User: The target is a probable phosphoglycerate mutase from Paracoccaceae.

Target sequence: MVALPPGAFWLMRHGETAANAQDIICGQTDLPLSARGRAQADQAAAFLADLPMARIVTTPLLRARQTAQALAARCGLVPEVVEDLAERNWGALEGQPRSALRREETPPGGEAPAAFRARIRAGFAQIDRSKPVLIVAHSGTAREIHALLSQAPHRRLWNAETVLWQPDREVLPNTWHCHDCFKPAG

Starting minibinder: SAALLRELMRMPEAVVEQYARQHPGAAAGEEEPLSEDDENYEANRKYIEFKNLMFKIFFKLYLFLIQ

Co-folded model of the target and the binder:
């Protein structure tokens, strides 16, 4: 019954993996959640369970699907996979320290920045946001969605952190606000 | 409406800021999670729990008001 104004959505970064714990580039390497990542996902699920989610969207990567499933199980929803929201393919950089990232360069065997941006925008456009939706995705995905909606500086989400994006139709066009919602404790 | 949510979210934001001022080190790690070895780890954990609670209360109030 109660719903956010059309277009609003929650965005969550997947819980921790071993790559996150070691500050290593994961990209499309399909790691599962760590034990801590599963605990983070459970915390987020407990927090979000009594909010009025009508849909859960996830990416095809295991860490995002596992994170989404924690809430889905509590709410009786089935997460919908949007293939185009998968994290950037970092090619040869996958497995290397995150300090090796060069976002504006094309990693060998990976995605060019513009290709990744276009893919995320196409994936985001597929999502019906007429009813409240939670999108569970990745740090790179969140960065590209932020750049699509806002001129404000992007802040990297913690694993399992959730924010609320809301369009502001009272201010002239394409203004969006991002509100803090949930961060895992511990 | 978007304006109502923005107004309501100012309240928990202000409350959380005041909490951080009253508890030195609690807001440490806002950009990155703290390690368990950090001296502020427990204060930060309590701060995060408080922040989550405040935002949830005001989200629920917003949802009640727009019914």
């Amino acid at each position: 019954m109660v719903a956010l104004p059309p277009g609003a959505f929650w965005l969550m970064r997947h819980g921790e993996t071993a790559a996150n714990a070691q500050d290593i580039i994961c990209g499309q390497t399909d790691l599962p959640l760590s034990a801590r990542g599963r605990a983070q996902a459970d915390q987020a699920a407990a927090f979000l369970a009594d909010l009025p989610m009508a849909r859960i969207v996830t990416t095809p990567l295991l860490r995002a699907r596992q994170t989404a499933q924690a809430l889905a199980a509590r709410c009786g929803l089935v997460p919908e996979v949007v293939e185009d929201l998968a994290e950037r393919n970092w090619g040869a950089l996958e497995g290397q320290p995150r300090s090796a990232l060069r976002r504006e360069e094309t990693p060998p065997g990976g995605e060019a920045p513009a290709a990744f941006r276009a893919r995320i925008r196409a994936g985001f456009a597929q999502i019906d946001r007429s009813k409240p939706v939670l999108i569970v995705a990745h740090s790179g995905t969140a960065r590209e969605i932020h750049a699509l909606l806002s001129q404000a500086p992007h802040r990297r989400l913690w694993n399992a952190e959730t924010v609320l994006w809301q369009p502001d139709r009272e201010v002239l066009p394409n203004t969006w606000h991002c509100h803090d919602c949930f961060k895992p404790a511990g | 409406s978007a304006a109502l949510l923005r107004e309501l979210m100012r309240m928990p934001e202000a409350v959380v800021e005041q909490y951080a001022r009253q508890h030195p080190g609690a807001a440490a790690g806002e950009e990155e999670p703290l390690s368990e070895d950090d001296e502020n780890y427990e204060a930060n954990r309590k701060y995060i729990e408080f922040k989550n609670l405040m935002f949830k209360i005001f989200f629920k109030l917003y949802l009640f008001l727009i019914q």

All structures and binding effects here are computed predictions, not experimental findings.

The first mutant changes the binder's R to Y at position 45, N to R at 52 and Q to V at 67. R45 touches target A185 and Q67 target V2, while N52 lies against target F47 and F182 and hydrogen-bonds to the K183 backbone. What's the likely effect?

Expert: Likely a large loss in binding. No reliable pose emerges, but arginine may be too long for the asparagine's site.

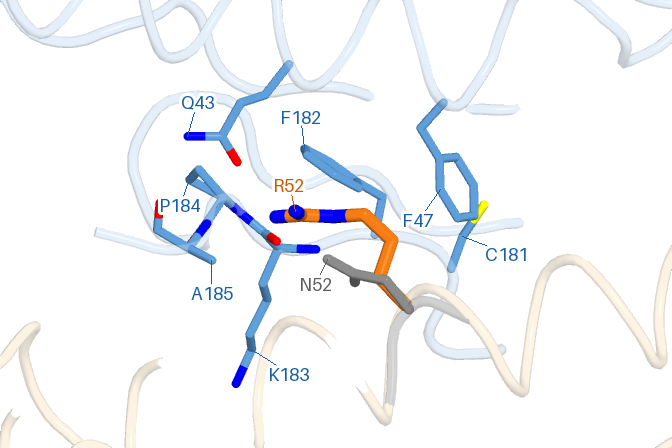
N to R at 52, overlaid on the earlier pose near target F47 and K183, with the old side chain gray, the new orange and the target blue. The close-ups each come from a single predicted structure, whose polar contacts are dashed; only those that persist from model to model count as bonds in the text.

User: Which direction does binding move with E to K at 30, Y to K at 41 and R to P at 45? Loop residue E30 has a backbone hydrogen bond to target W158, Y41 grazes target G186, and R45 meets target A185.

Expert: It is predicted to stay about flat, so the starting design stays. The pose shifts and K30 has no steady contact, but new contacts, such as binder E36 with target R143, may compensate.

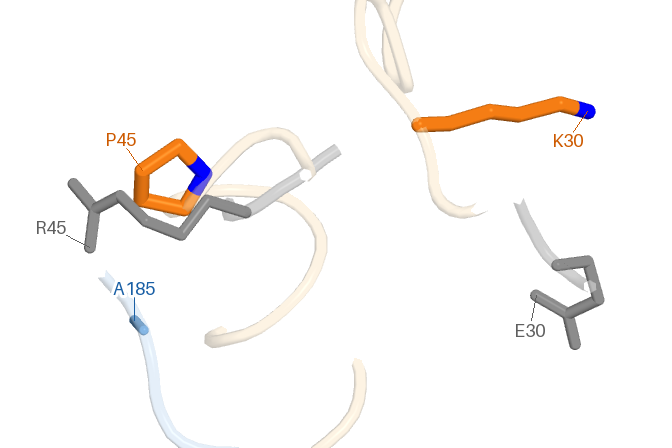
E to K at 30 and R to P at 45 with target A185, the old binder overlaid on the new pose.

User: Would A to K at 3, G to M at 29 and P to L at 33 hurt binding? A3 brushes target E170, G29 brushes target W158, and P33 rests on that tryptophan.

Expert: No, they are predicted to help, making this the best design so far. K3 has no steady partner, but M29 and L33 both meet target W158, and L33 reaches target G186. Covering the tryptophan may contribute, though no change is isolated.

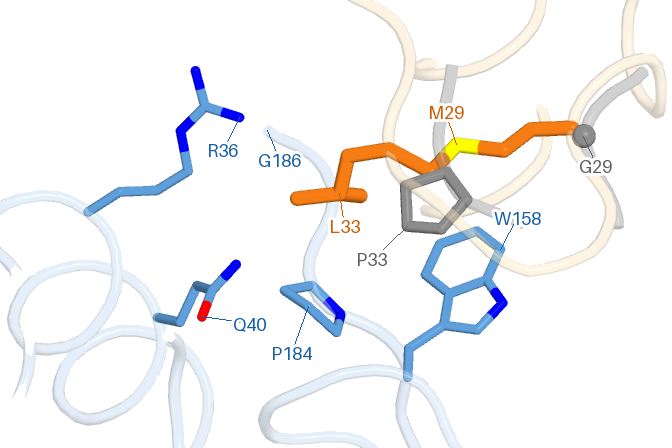
P to L at 33 and G to M at 29, near target W158 and G186.

User: Building on that, what happens with R to S at 45, I to K at 48 and E to H at 49? All three old residues, in helix 2, touch target A185, and I48 also meets target W158 and K183.

Expert: Binding likely drops sharply, with no dependable pose. Putting a positive charge in a hydrophobic contact beside target K183 is a plausible cause.

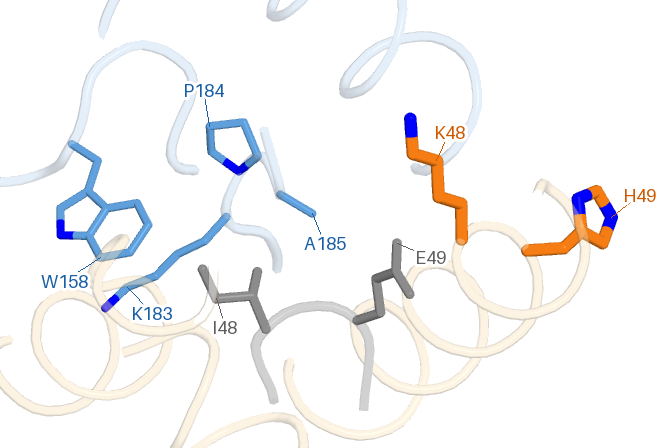
I to K at 48 and E to H at 49, overlaid near target W158, K183 and A185.

User: Is binding lower or higher after R to Y at 6, E to M at 31 and N to M at 52? R6 touches target E170, E31 skims target R98, R156 and W158, and N52 bonds to the target's K183 backbone.

Expert: Much lower, as modelled. The placement is uncertain, but methionine cannot replace the amide's hydrogen bond, which may matter.

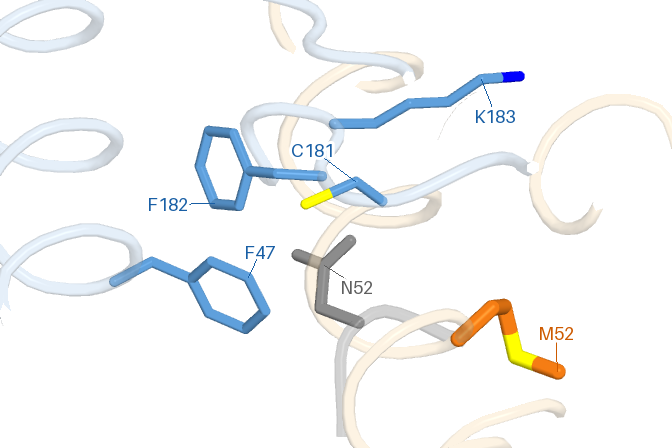
N to M at 52, overlaid near target F47, F182 and K183.

User: Explain briefly how K to N at 51, N to Q at 52 and K to W at 56 affect binding. K51 and K56 form salt bridges with target D180 and D50 respectively, and N52 and K56 both touch target F47.

Expert: They severely erode predicted binding, leaving no trustworthy pose. Both positive charges go, and glutamine may hold its amide too far out.

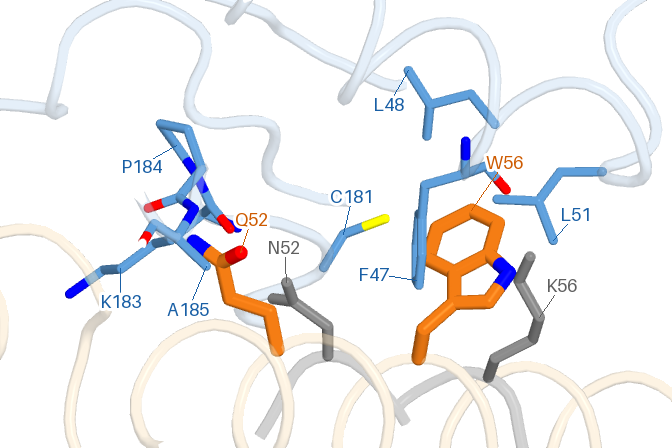
N to Q at 52 and K to W at 56, overlaid near target F47 and K183.

User: What's the likely effect of R to E at 10, K to Y at 51 and L to F at 63? R10 grazes target H177, K51 pairs with target D180, and L63 sits against target P52.

Expert: Likely a large loss. Without a reliable pose, the missing salt bridge and crowding near target P52 are only possible explanations.

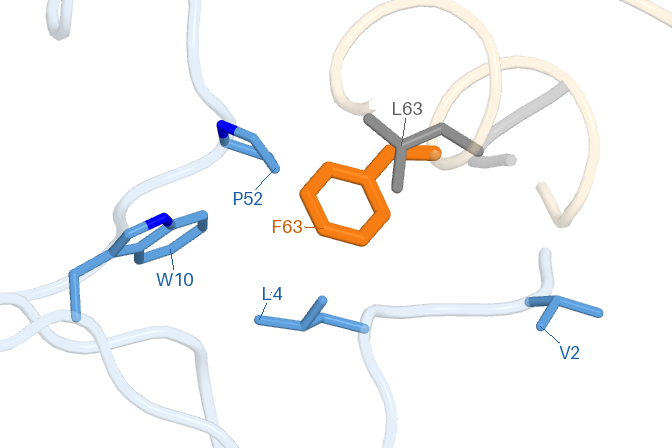
L to F at 63, near target W10 and P52.

User: Which way does binding move with A to L at 2, M to A at 9 and E to V at 30? In helix 1, A2 touches target E170 and M9 target H179; E30 has its backbone bond to target W158.

Expert: Steeply downward in the prediction, with no settled pose. Alanine may be too small to cover target H179, though the other changes could also contribute.

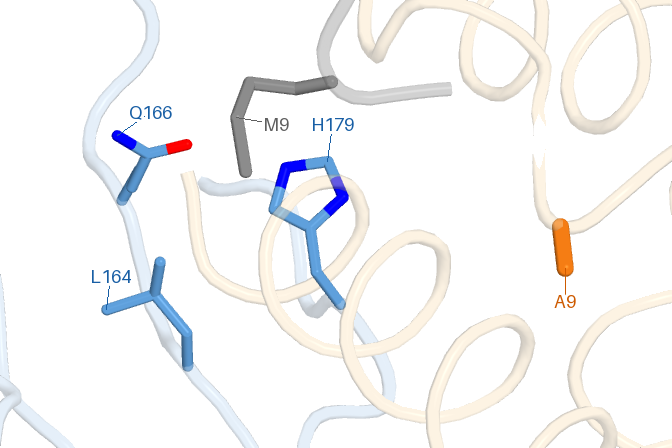
M to A at 9, overlaid near target L164 and H179.

User: Would P to A at 12 and K to F at 60 hurt? P12 has no steady contact, and K60 forms a salt bridge with target D50.

Expert: No, they are expected to help, and both join the best design so far. F60 lies against target D50 and L51, suggesting that this patch suits a hydrophobic ring. A12 still lacks a partner, but removing proline may steady helix 1, whose A2 and L5 now reach target P5.

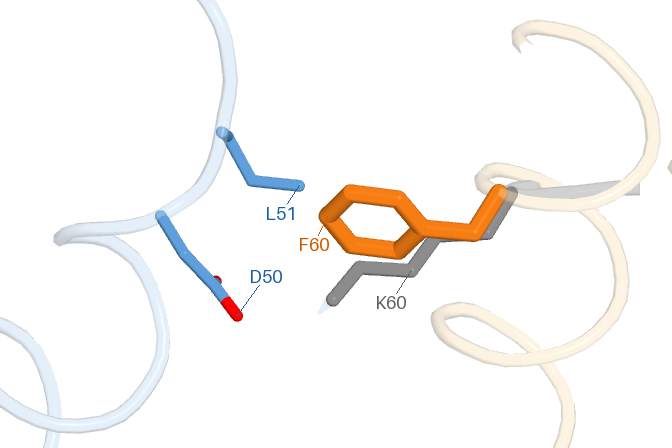
K to F at 60, beside target D50 and L51.

User: What happens with E to M at 30, L to Y at 33 and Y to L at 62? E30 now has backbone bonds to target W158 and K183 and a salt bridge with the latter. L33 touches target W158, and Y62 skims target A3, L4 and P5.

Expert: Binding likely falls a long way. M30 only grazes target W158, Y33 meets target R36 instead, and L62 has no steady contact. The loop's looser hold on the tryptophan may explain it.

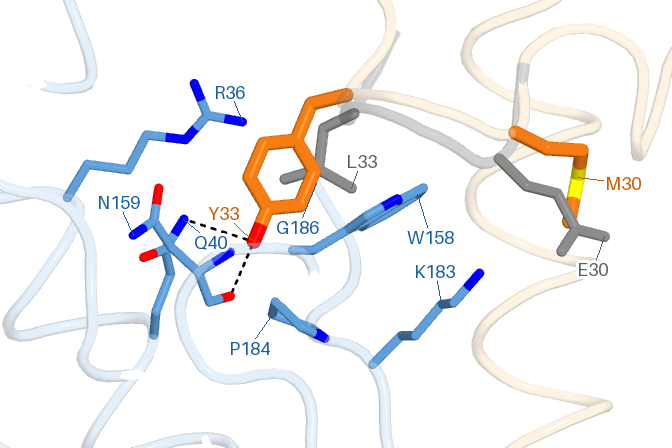
L to Y at 33 and E to M at 30, near target R36, W158 and K183.

User: Is binding lower or higher after M to N at 9, N to M at 52 and I to F at 66? M9 touches target H179, N52 target F47, F182 and K183, and I66 target A3.

Expert: Far lower, by prediction, and no pose is convincing. Losing N52's hydrogen bond is again a suspect.

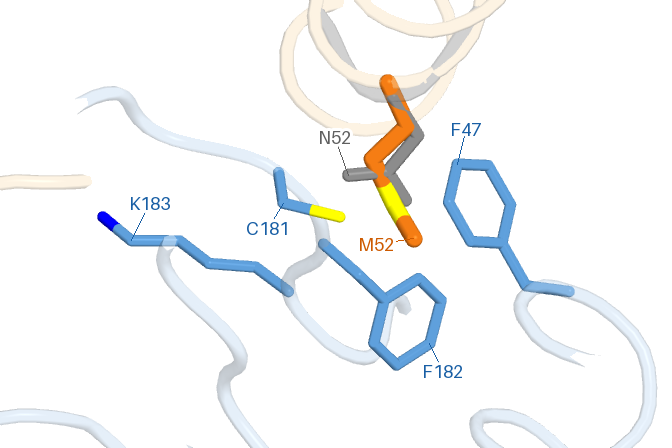
N to M at 52, overlaid near target F47, C181 and K183.

User: How do A to S at 2 and R to Y at 10 affect binding? A2 touches target P5 and has a backbone bond to target Q166; R10 has no steady partner.

Expert: They leave predicted binding about as is, and neither is kept. S2 adds hydrogen bonds to target Q166 and the P167 backbone, while Y10 stays free. Those bonds may merely replace bonds to water.

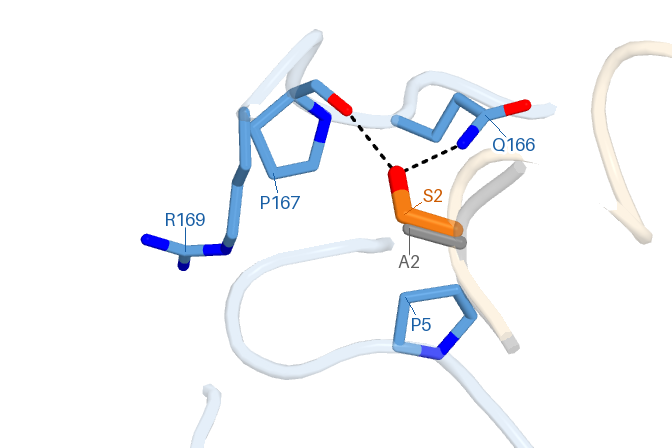
A to S at 2, near target P5, Q166 and P167.

User: What's the likely effect of R to D at 6 and Q to R at 67? R6 contacts target Q166 and H177 and forms salt bridges with target D168 and E170; Q67 now has no steady contact.

Expert: Likely no real change, so neither carries forward. D6 loses the bridges, keeps the other contacts and hydrogen-bonds to target H179; R67 stays free. The bridges may be worth little, or the new bond may compensate.

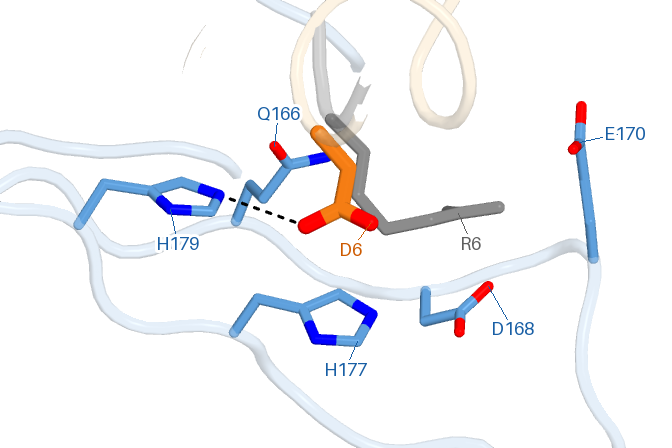
R to D at 6, near target D168, E170 and H179.

User: Which direction does binding move with M to G at 29, L to P at 33 and E to L at 49? M29 now only brushes target W158, L33 rests on it, and E49 grazes target A185.

Expert: Upward, as modelled, making this the best design so far. The restored G29 and P33 keep similar contacts, L49 settles against target A185, and binder I66 reaches target M1. Leucine plausibly suits alanine's methyl group better than glutamate does, though the loop changes may contribute.

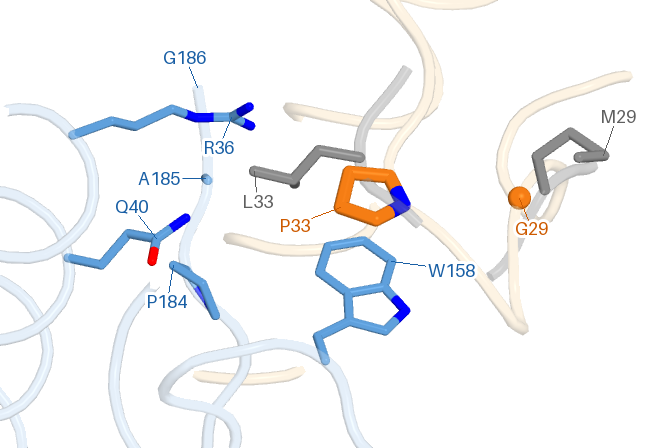
L to P at 33 and M to G at 29, near target W158.

User: Would N to M at 52 and I to N at 66 hurt? N52 bonds to the target's K183 backbone, and I66 touches target M1 and A3.

Expert: Yes, they are predicted to hurt. M52 touches target F47, F182 and K183 without the hydrogen bond, and N66 trades hydrophobic contacts for a bond to the target's V2 backbone. Either loss could be responsible.

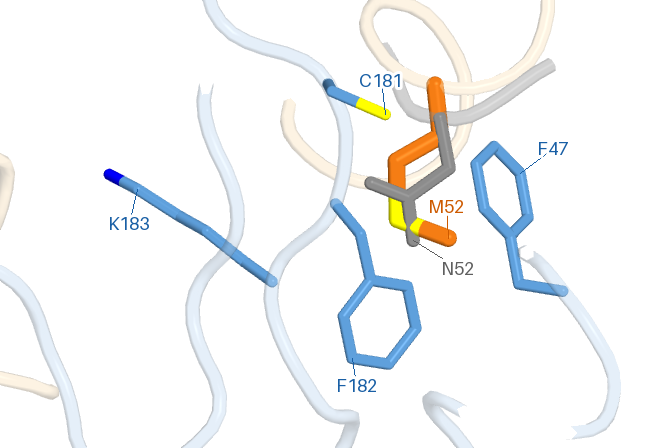
N to M at 52, beside target F47, F182 and K183.

User: What happens with E to V at 30, K to I at 56 and F to L at 59? E30 bonds to target W158 and K183, K56 to target F47 and D50, and F59 nestles among target L4, W10, L51 and P52.

Expert: Binding likely plunges, with no reliable pose. Removing salt bridges while underfilling a hydrophobic pocket could explain it.

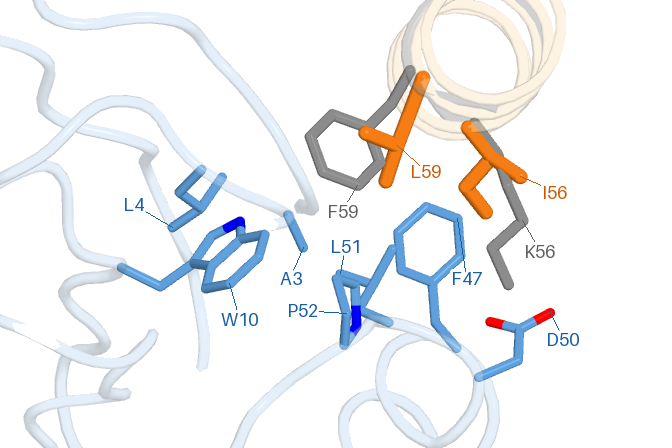
F to L at 59 and K to I at 56, overlaid near target W10, F47 and D50.

User: Is binding lower or higher after E to Y at 31 and R to L at 45? E31 skims target R156 and W158, and R45 skims target A185.

Expert: Neither; it is predicted to be essentially the same, so these are not kept. Y31 meets target R155 and L45 target A185, perhaps too peripherally to matter.

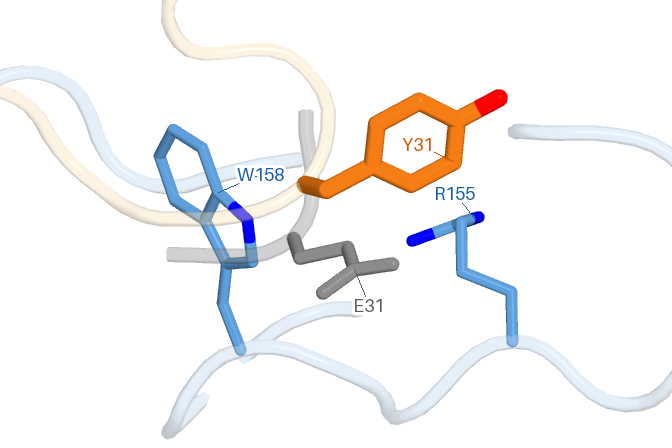
E to Y at 31, near target R155 and W158.

User: Which design is best overall, and what does this target want?

Expert: The best carries A to K at 3, P to A at 12, E to L at 49 and K to F at 60, and is predicted to bind far better than the start.

Its sequence: SAKLLRELMRMAEAVVEQYARQHPGAAAGEEEPLSEDDENYEANRKYILFKNLMFKIFFFLYLFLIQ

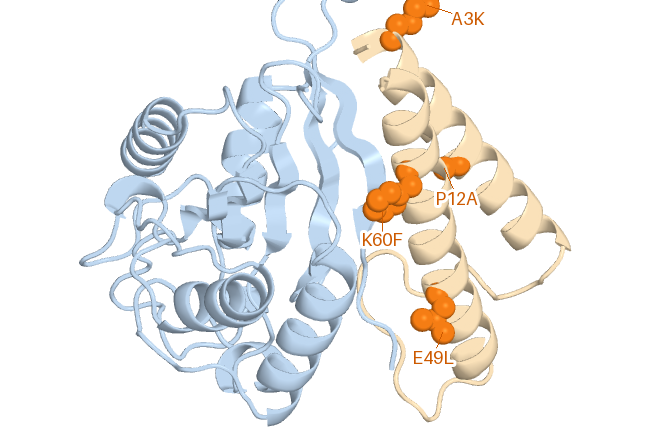
The final complex, with the target pale blue, the binder pale orange and side chains that differ from the start as orange spheres.

The predictions favor a hydrophobic face on binder helix 2: I48 and L49 against target A185, F55, F59 and F60 around target L51, and L63 and I66 by the target's N terminus. They also favor the binder's short amide N52 for the target's K183 backbone, and its positive K51 and K56 for target D180 and D50. Elsewhere, binder M9 covers target H179, and the loop holds target W158 through E30 and proline or leucine at 33.

Because changes come in groups, single-position preferences are inferences. Still, every mutant replacing N52 loses predicted binding, and the predictions also caution against a charge at binder position 48, removing the lysines at 51 and 56, or shrinking M9 or F59. Extra contacts at binder positions 2, 31 and 45 bring no clear predicted gain.